The starting design was a 114-residue nanobody that sat across a patch of helices and loops on a bacterial VapC family toxin from a type II toxin-antitoxin system.

Target: MSNELLVDTNILVYAIDEDSQFYATSRSVLQKKDKTLFTTSKNITEFLTVMTRSSGYGLSTETALNLLQKLIQQLEIIYPTPDSLATFLELVASYQPSGLKLHDFEIISIALANGICDIATFNQKDFQTITEITLFEL

Starting nanobody: DVQLQESGGGLVQAGGSLRLSCAASGSLDDMRFVGWWRQAPGKEREFVARIDEPGEIKLADSVKGRFTISIDSAENTLALQMNRLKPEDTAVYYCFADPDDEYWGQGTQVTVSS

In silico complex, binder last:
């Protein structure tokens, strides 16, 4: 099976939140030695948004960047490409997501364009119907 | 844009209970955060409670054990059950939703008399 794993934003968020019920699981994902771990530039933007927004963690930009830098040492970052856009449009045509769910499909399209189909996320119900990916068991 | 409408505020005696509701124009299950803040007269807004997208709940220390936050997915409403209310809980309570930007309701007054 693939040793490449895409790490979704909520894994990153809970990995820095010692009070979260998901903290230990998230840390375990990030410490897996048998996996090459990836995240997208979109996930990084989402992480910083959650860290700095008052409805989220309300941290300073400086503090959020320091936390991010520690997390990304363990991750390879992948980016949108013309191929990922083509994949995104095919997925949108097939699944017809609406509104905020489009962000999830953008992340998936970047992963798929890089040959990564194994996704670690706590938001499994939104992803479970997507046949192109495999949800990593948390 | 997300539109939010609070209801359920009112006057209640200390020790009593009140249930606030918030109706949203977008699916609450898809928001990064949904929750409640409050503002007492002459004070800054303070965090009360939130639910994030995977469902983790955070509560302010001042309300832990007394307040419960939940989403009714069938009605697409956010609720705040407030028990054992104290005069210091008197405030305007604001619903918020955070899909990709922060949206706030107009607020509902809660007044706790001794």
């Amino acid at each position: 099976m693939s040793n490449e794993l895409l790490v979704d934003t909520n894994i990153l968020v809970y990995a820095i939140d010692e009070d979260s019920q998901f903290y230990a699981t998230s840390r375990s994902v990030l410490q897996k030695k048998d996996k090459t771990l990836f995240t997208t530039s979109k996930n990084i933007t989402e992480f910083l948004t959650v860290m700095t927004r008052s409805s989220g963690y309300g941290l300073s930009t400086e503090t959020a960047l320091n936390l991010l830098q520690k997390l990304i040492q363990q991750l390879e970052i992948i980016y949108p490409t013309p191929d990922s856009l083509a994949t995104f449009l095919e997925l949108v045509a097939s699944y017809q997501p609406s509104g905020l769910k489009l962000h999830d499909f953008e992340i998936i399209s970047i992963a798929l364009a890089n040959g990564i189909c194994d996704i670690a996320t706590f938001n499994q119900k939104d992803f479970q119907t997507i046949t192109e990916i495999t949800l990593f068991e948390l | 844009d997300v539109q939010l409408q609070e209801s359920g505020g009112g006057l209640v005696q200390a020790g009593g209970s009140l249930r606030l509701s918030c109706a949203a124009s977008g699916s609450l299950d898809d928001m990064r955060f949904v929750g409640w803040w409050r503002q007492a007269p002459g004070k800054e807004r303070e965090f009360v409670a939130r639910i994030d997208e995977p469902g983790e709940i955070k509560l302010a220390d001042s309300v832990k054990g007394r307040f419960t936050i939940s989403i009714d997915s069938a009605e697409n409403t956010l609720a705040l059950q407030m028990n054992r209310l104290k005069p210091e809980d008197t405030a305007v309570y604001y619903c918020f939703a955070d899909p990709d930007d922060e949206y706030w309701g107009q607020g509902t007054q809660v007044t706790v008399s001794s």

All structures and effects on binding were predicted by computer, not measured. Numbering is sequential along each chain and follows no antibody scheme.

The nanobody's CDR2 lay against target Asn10, Tyr14, Phe122, Asn123 and the stretch from Asp17 to Phe22. Its CDR3 gathered around the target loop from Arg53 to Gly56, joined by Phe33 of CDR1, Arg50 of CDR2 and framework Trp37. This design was the first template, and only an improved mutant replaced a template.

Arg32 to Phe with Pro99 to Glu was predicted to be harmful. Phe32 removed a positive charge near target Arg53 and rested on target Val50, while Glu99 met target Leu100 and made a backbone hydrogen bond to that same Arg53. However, binder Phe33, Arg50 and Pro54 each lost some packing, which may have outweighed these additions.

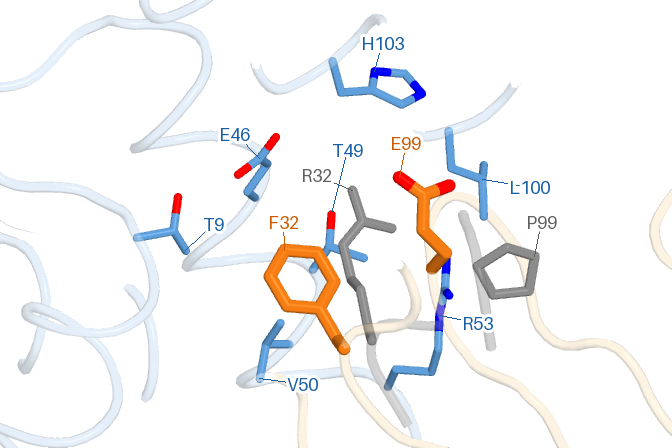
Arg32 to Phe and Pro99 to Glu near target Val50, Arg53 and Leu100, with old side chains gray, new ones orange and target residues blue. The close-ups each come from a single predicted structure, whose polar contacts are dashed; the discussion ignores those that don't recur across predictions.

Arg32 to Tyr, alone, was predicted to be neutral. It too removed the like charge beside target Arg53, but the ring only grazed that residue and target Glu46, and binder Trp37 came off target Ser54. The repulsion had perhaps cost little.

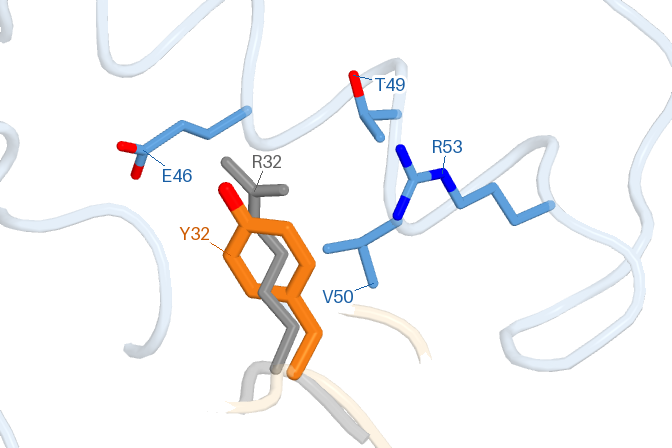
Arg32 to Tyr beside target Glu46, Val50 and Arg53.

In CDR3, Glu102 to Ser gave a predicted loss. The glutamate had lain against target Arg53 and Ser55 and hydrogen-bonded to both the backbone and side chains of target Ser54 and Ser55. Serine, probably too short to reach, held no lasting contact, and new polar contacts elsewhere did not compensate.

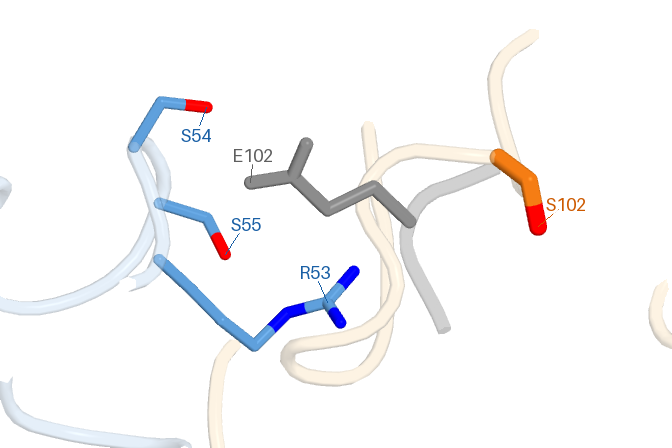
Glu102 to Ser with target Arg53, Ser54 and Ser55.

A mutant combining Phe96 to Tyr and Asp98 to Ser was less likely to bind, by the model. Tyr96 stayed against target Ser55 and added a hydrogen bond to its backbone. Ser98, though, offered only a hydrogen bond to target Arg53, where aspartate had supplied a salt bridge, packing and a bond to target Ser55. That looked the likelier cost, although the substitutions were not separated.

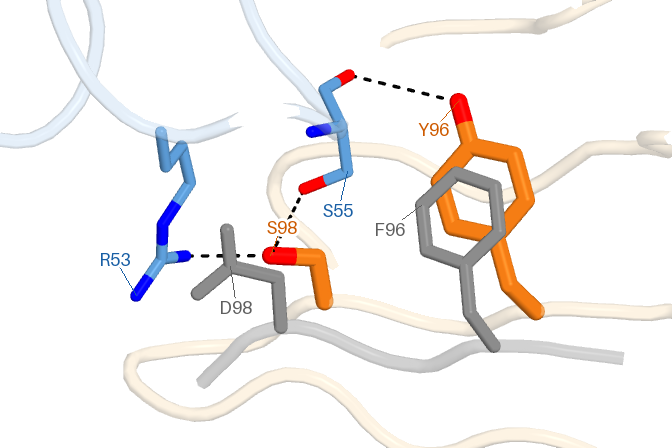
Phe96 to Tyr and Asp98 to Ser beside target Arg53 and Ser55.

Pro54 to Phe, in CDR2, was predicted to be beneficial. Proline had touched target Asn10 and Phe122; phenylalanine kept both and extended to target Tyr14 and Asn123. The larger ring presumably covered this partly aromatic surface more fully, burying more of it from water. Phe54 was carried forward in the template.

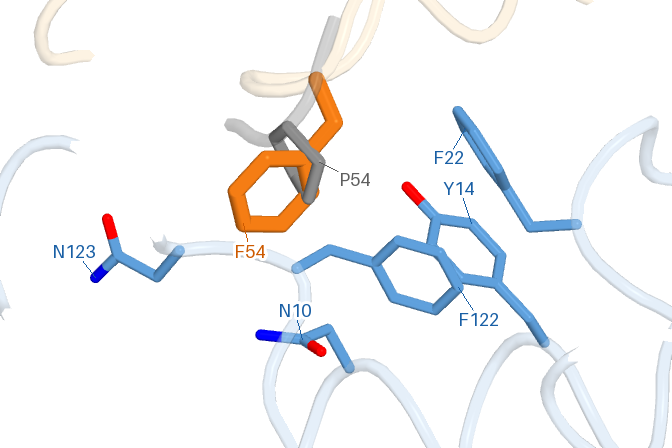
Pro54 to Phe among target Asn10, Tyr14, Phe122 and Asn123.

Pairing Arg50 to Lys with Phe96 to Arg was predicted to be deleterious. Lys50 preserved the hydrogen bonds to the backbone of target Ser55 and Gly56 but no longer lay against the glycine. Arg96 stayed on target Ser55 and bonded to target Ser54, while binder Phe33 and Trp37 lost packing nearby. Polar contacts apparently could not replace a close fit around this loop.

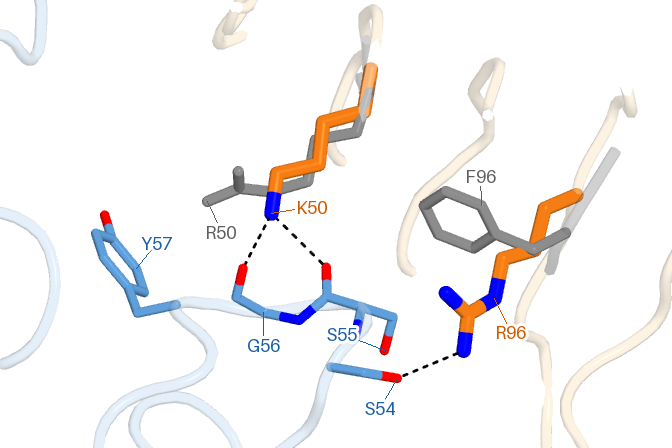
Arg50 to Lys and Phe96 to Arg along target Ser54 to Tyr57.

Phe33 to Gln with Asp101 to Glu produced a predicted loss. The Phe33 ring had covered target Val50, Ser55 and Gly56, whereas glutamine merely brushed the serine, and binder Asp98 lost contacts too. Asp101 had scarcely reached target Arg53 and Glu101 found no stable partner, so the missing ring was the more obvious suspect, though unproven.

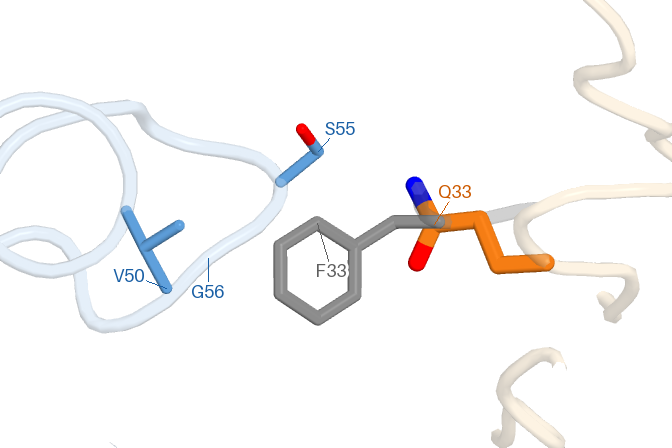
Phe33 to Gln facing target Val50, Ser55 and Gly56.

The single substitution Asp98 to Leu was predicted to be harmful. Leucine still leaned on target Arg53, but could form neither the salt bridge to it nor the hydrogen bond to target Ser55, and packing on that serine thinned. In this template it seemed to surrender polar contacts for nothing new.

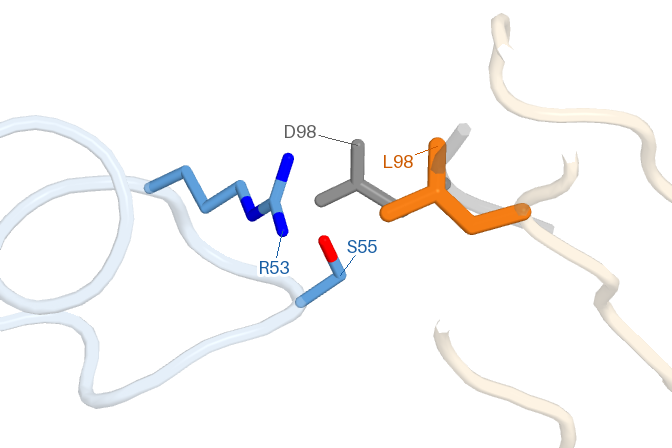
Asp98 to Leu next to target Arg53 and Ser55.

Phe33 to Val together with Phe96 to Met was predicted to be harmless, though no advance on the template. Val33 gave up nearly all the ring's contacts, while Met96 took over its predecessor's place on target Ser55. New contacts, including binder Gly55 with target Gln21 and binder Glu56 with target Phe22, may have compensated. A ring at binder position 33 was evidently dispensable in this combination.

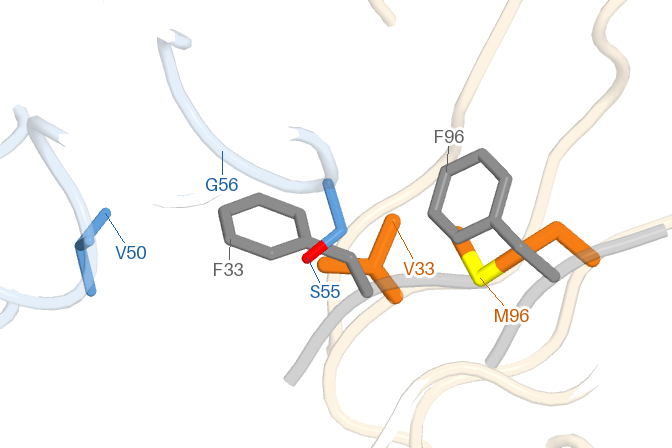
Phe33 to Val and Phe96 to Met near target Val50, Ser55 and Gly56.

With Arg50 to Thr, the nanobody was less likely to bind, by the model. Arginine had stretched over target Gly56 and donated hydrogen bonds to the backbone of target Ser55 and Gly56. Threonine did neither, suggesting that this position needed a long donor to reach the loop.

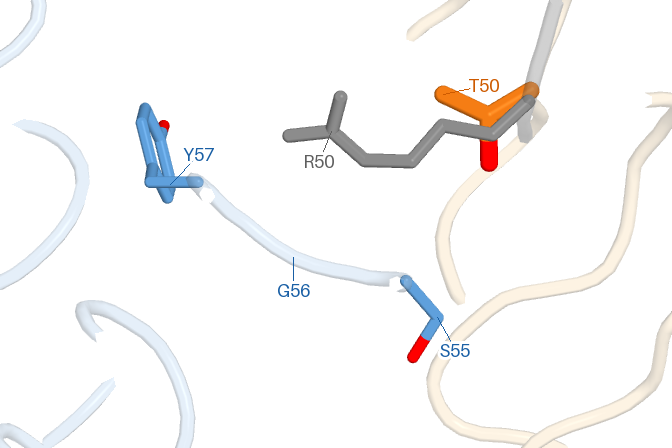
Arg50 to Thr opposite target Ser55, Gly56 and Tyr57.

Glu56 to Ile brought a large predicted loss. Despite lying near the like charge of target Asp17, the glutamate had hydrogen-bonded to target Ser20 and the backbone of target Gln21. The mutant docked differently, with Ile56 against target Asn10, Val13 and Val50. An isoleucine side chain cannot make those bonds, which had probably helped to orient the nanobody.

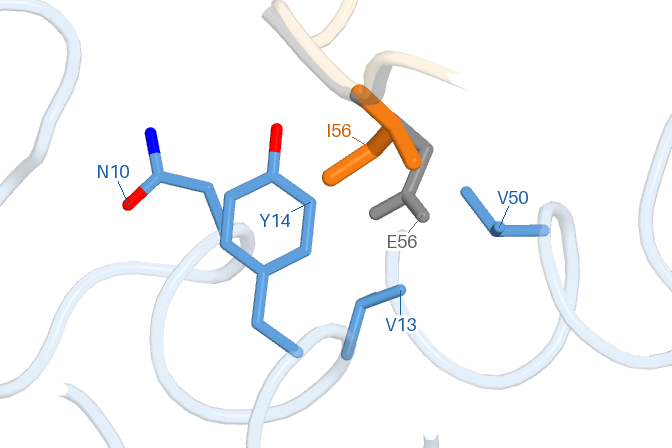
Glu56 to Ile near target Asn10, Val13 and Val50, with the old binder laid onto the new pose.

Phe33 to Tyr with Glu56 to Asp was predicted to be helpful. The shorter Asp56 kept the bonds to target Ser20 and Gln21 and also nestled against target Tyr14 and Phe22. Nearby, the backbone of binder Gly55 bonded to target Gln21, and binder Lys58 met target Tyr57. Tyr33 held target Ser55 and Gly56 but left target Val50. A snugger CDR2 was a plausible explanation, although either substitution could have contributed. Both entered the template.

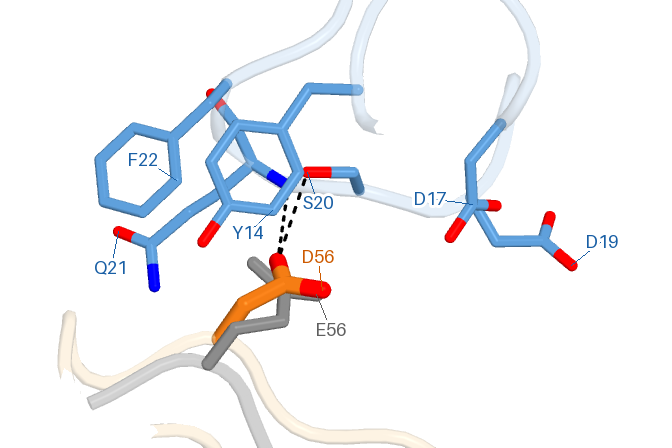
Glu56 to Asp among target Tyr14, Ser20, Gln21 and Phe22.

Changing Asp56 back to Glu, along with Asp100 to Tyr, was predicted to be deleterious. Tyr100 kept the contact with target Leu100 and added others with target Glu46, Arg53 and His103. Glu56, however, lost target Tyr14, Gln21 and Phe22, and the recent contacts of binder Gly55 and Lys58 disappeared. This supported a preference for the shorter acid without excluding a cost from the tyrosine.

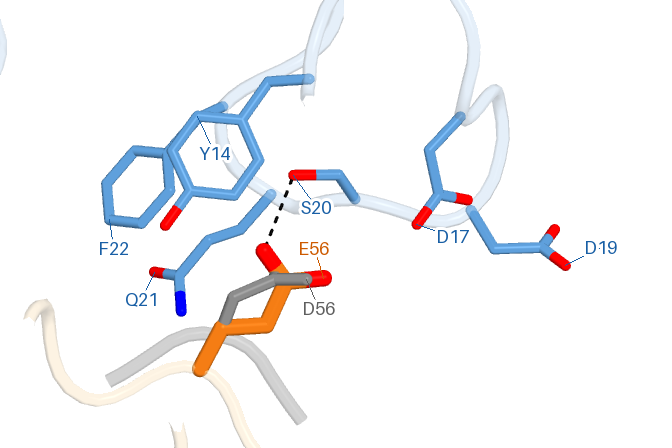
Asp56 to Glu among target Tyr14, Ser20, Gln21 and Phe22.

For Phe96 to Val with Asp98 to Glu, the result was a predicted loss. Val96 lost an already faint contact with target Ser55. Glu98 retained the salt bridge to target Arg53 and the bond to target Ser55 but no longer fitted against the serine. Binder Arg50 also lost its bonds to the target backbone, so part of the damage may have been indirect.

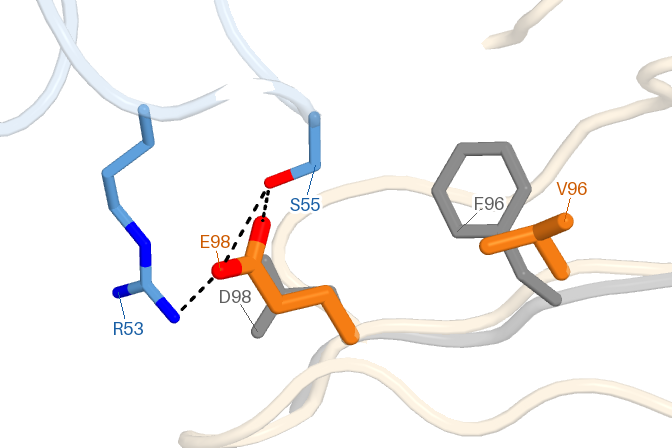
Phe96 to Val and Asp98 to Glu beside target Arg53 and Ser55.

Asp98 to Leu, this time with Pro99 to Ser, gave a predicted gain and became the template. Leu98 exchanged the salt bridge to target Arg53 and the contacts with target Ser55 for packing against the arginine. Pro99 had only skimmed target Leu100, and Ser99 made no persistent contact. The contacts did not explain why leucine fared differently here. Removing proline may have let the loop relax, but the template had also acquired Tyr33 and Asp56 since leucine was tried alone.

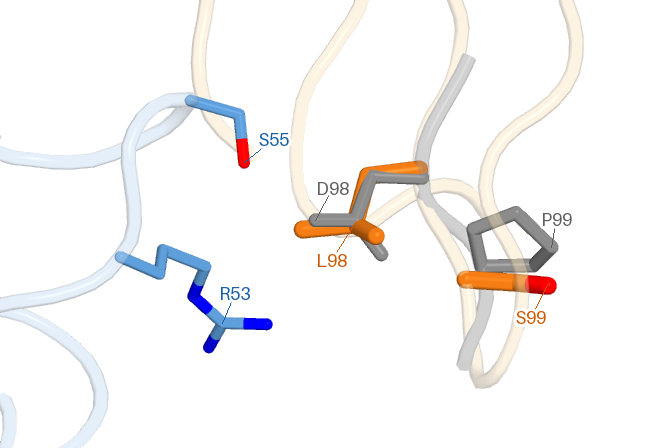
Asp98 to Leu and Pro99 to Ser beside target Arg53 and Ser55.

Asp52 to Met with Phe54 to Asn left the nanobody far less likely to bind, by the model. Asp52 had hydrogen-bonded to target Tyr14, and Phe54 had covered that tyrosine along with target Asn10, Phe122 and Asn123. The mutant could not be placed reliably, so no new contacts could be read. Removing both side chains probably undid the CDR2 anchor, with the share of each unknown.

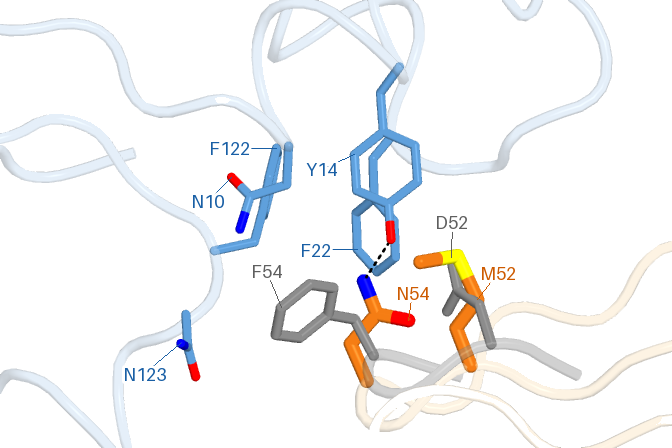
Asp52 to Met and Phe54 to Asn with target Asn10, Tyr14, Phe122 and Asn123.

The best design overall carried Phe33 to Tyr, Pro54 to Phe, Glu56 to Asp, Asp98 to Leu and Pro99 to Ser. It was predicted to be far more likely to bind than the start, and its interface was modelled with confidence.

Final nanobody: DVQLQESGGGLVQAGGSLRLSCAASGSLDDMRYVGWWRQAPGKEREFVARIDEFGDIKLADSVKGRFTISIDSAENTLALQMNRLKPEDTAVYYCFALSDDEYWGQGTQVTVSS

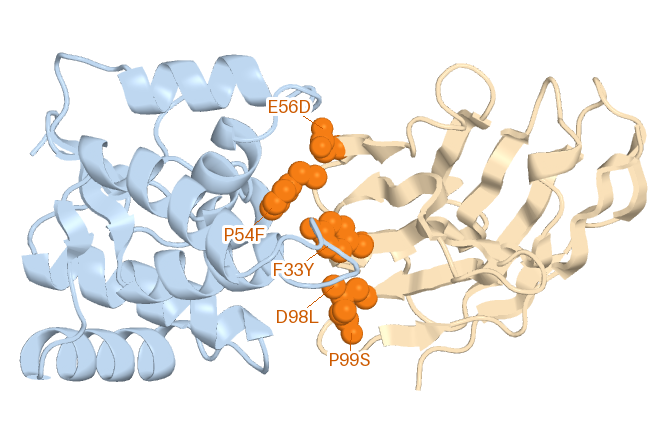
The whole final complex, with the target pale blue, the binder pale orange and side chains that differ from the start as orange spheres.

Against this target, the predictions favored a closely fitted CDR2. That meant an aromatic ring at binder position 54 against target Tyr14 and Phe122, and a hydrogen-bonding acid at binder position 56, apparently best as aspartate, for target Ser20 and Gln21. Binder Asp52 bonded to target Tyr14, while binder Lys58 and Lys64, never varied, paired with target Asp17 and Asp19.

Around the target loop from Arg53 to Gly56, the predictions favored the reach of binder Arg50, with packing from binder Tyr33, Trp37 and Phe96, although valine at 33 and methionine at 96 were tolerated together. Binder Leu98 was favored only alongside Ser99 in the later template. The changes to avoid most were a hydrophobic replacement for the acid at binder position 56 and the joint removal of binder Asp52 and Phe54. Shortening binder Arg50 was also disfavored, as was shortening binder Glu102 in the starting design, even though that glutamate was no longer among the final contacts.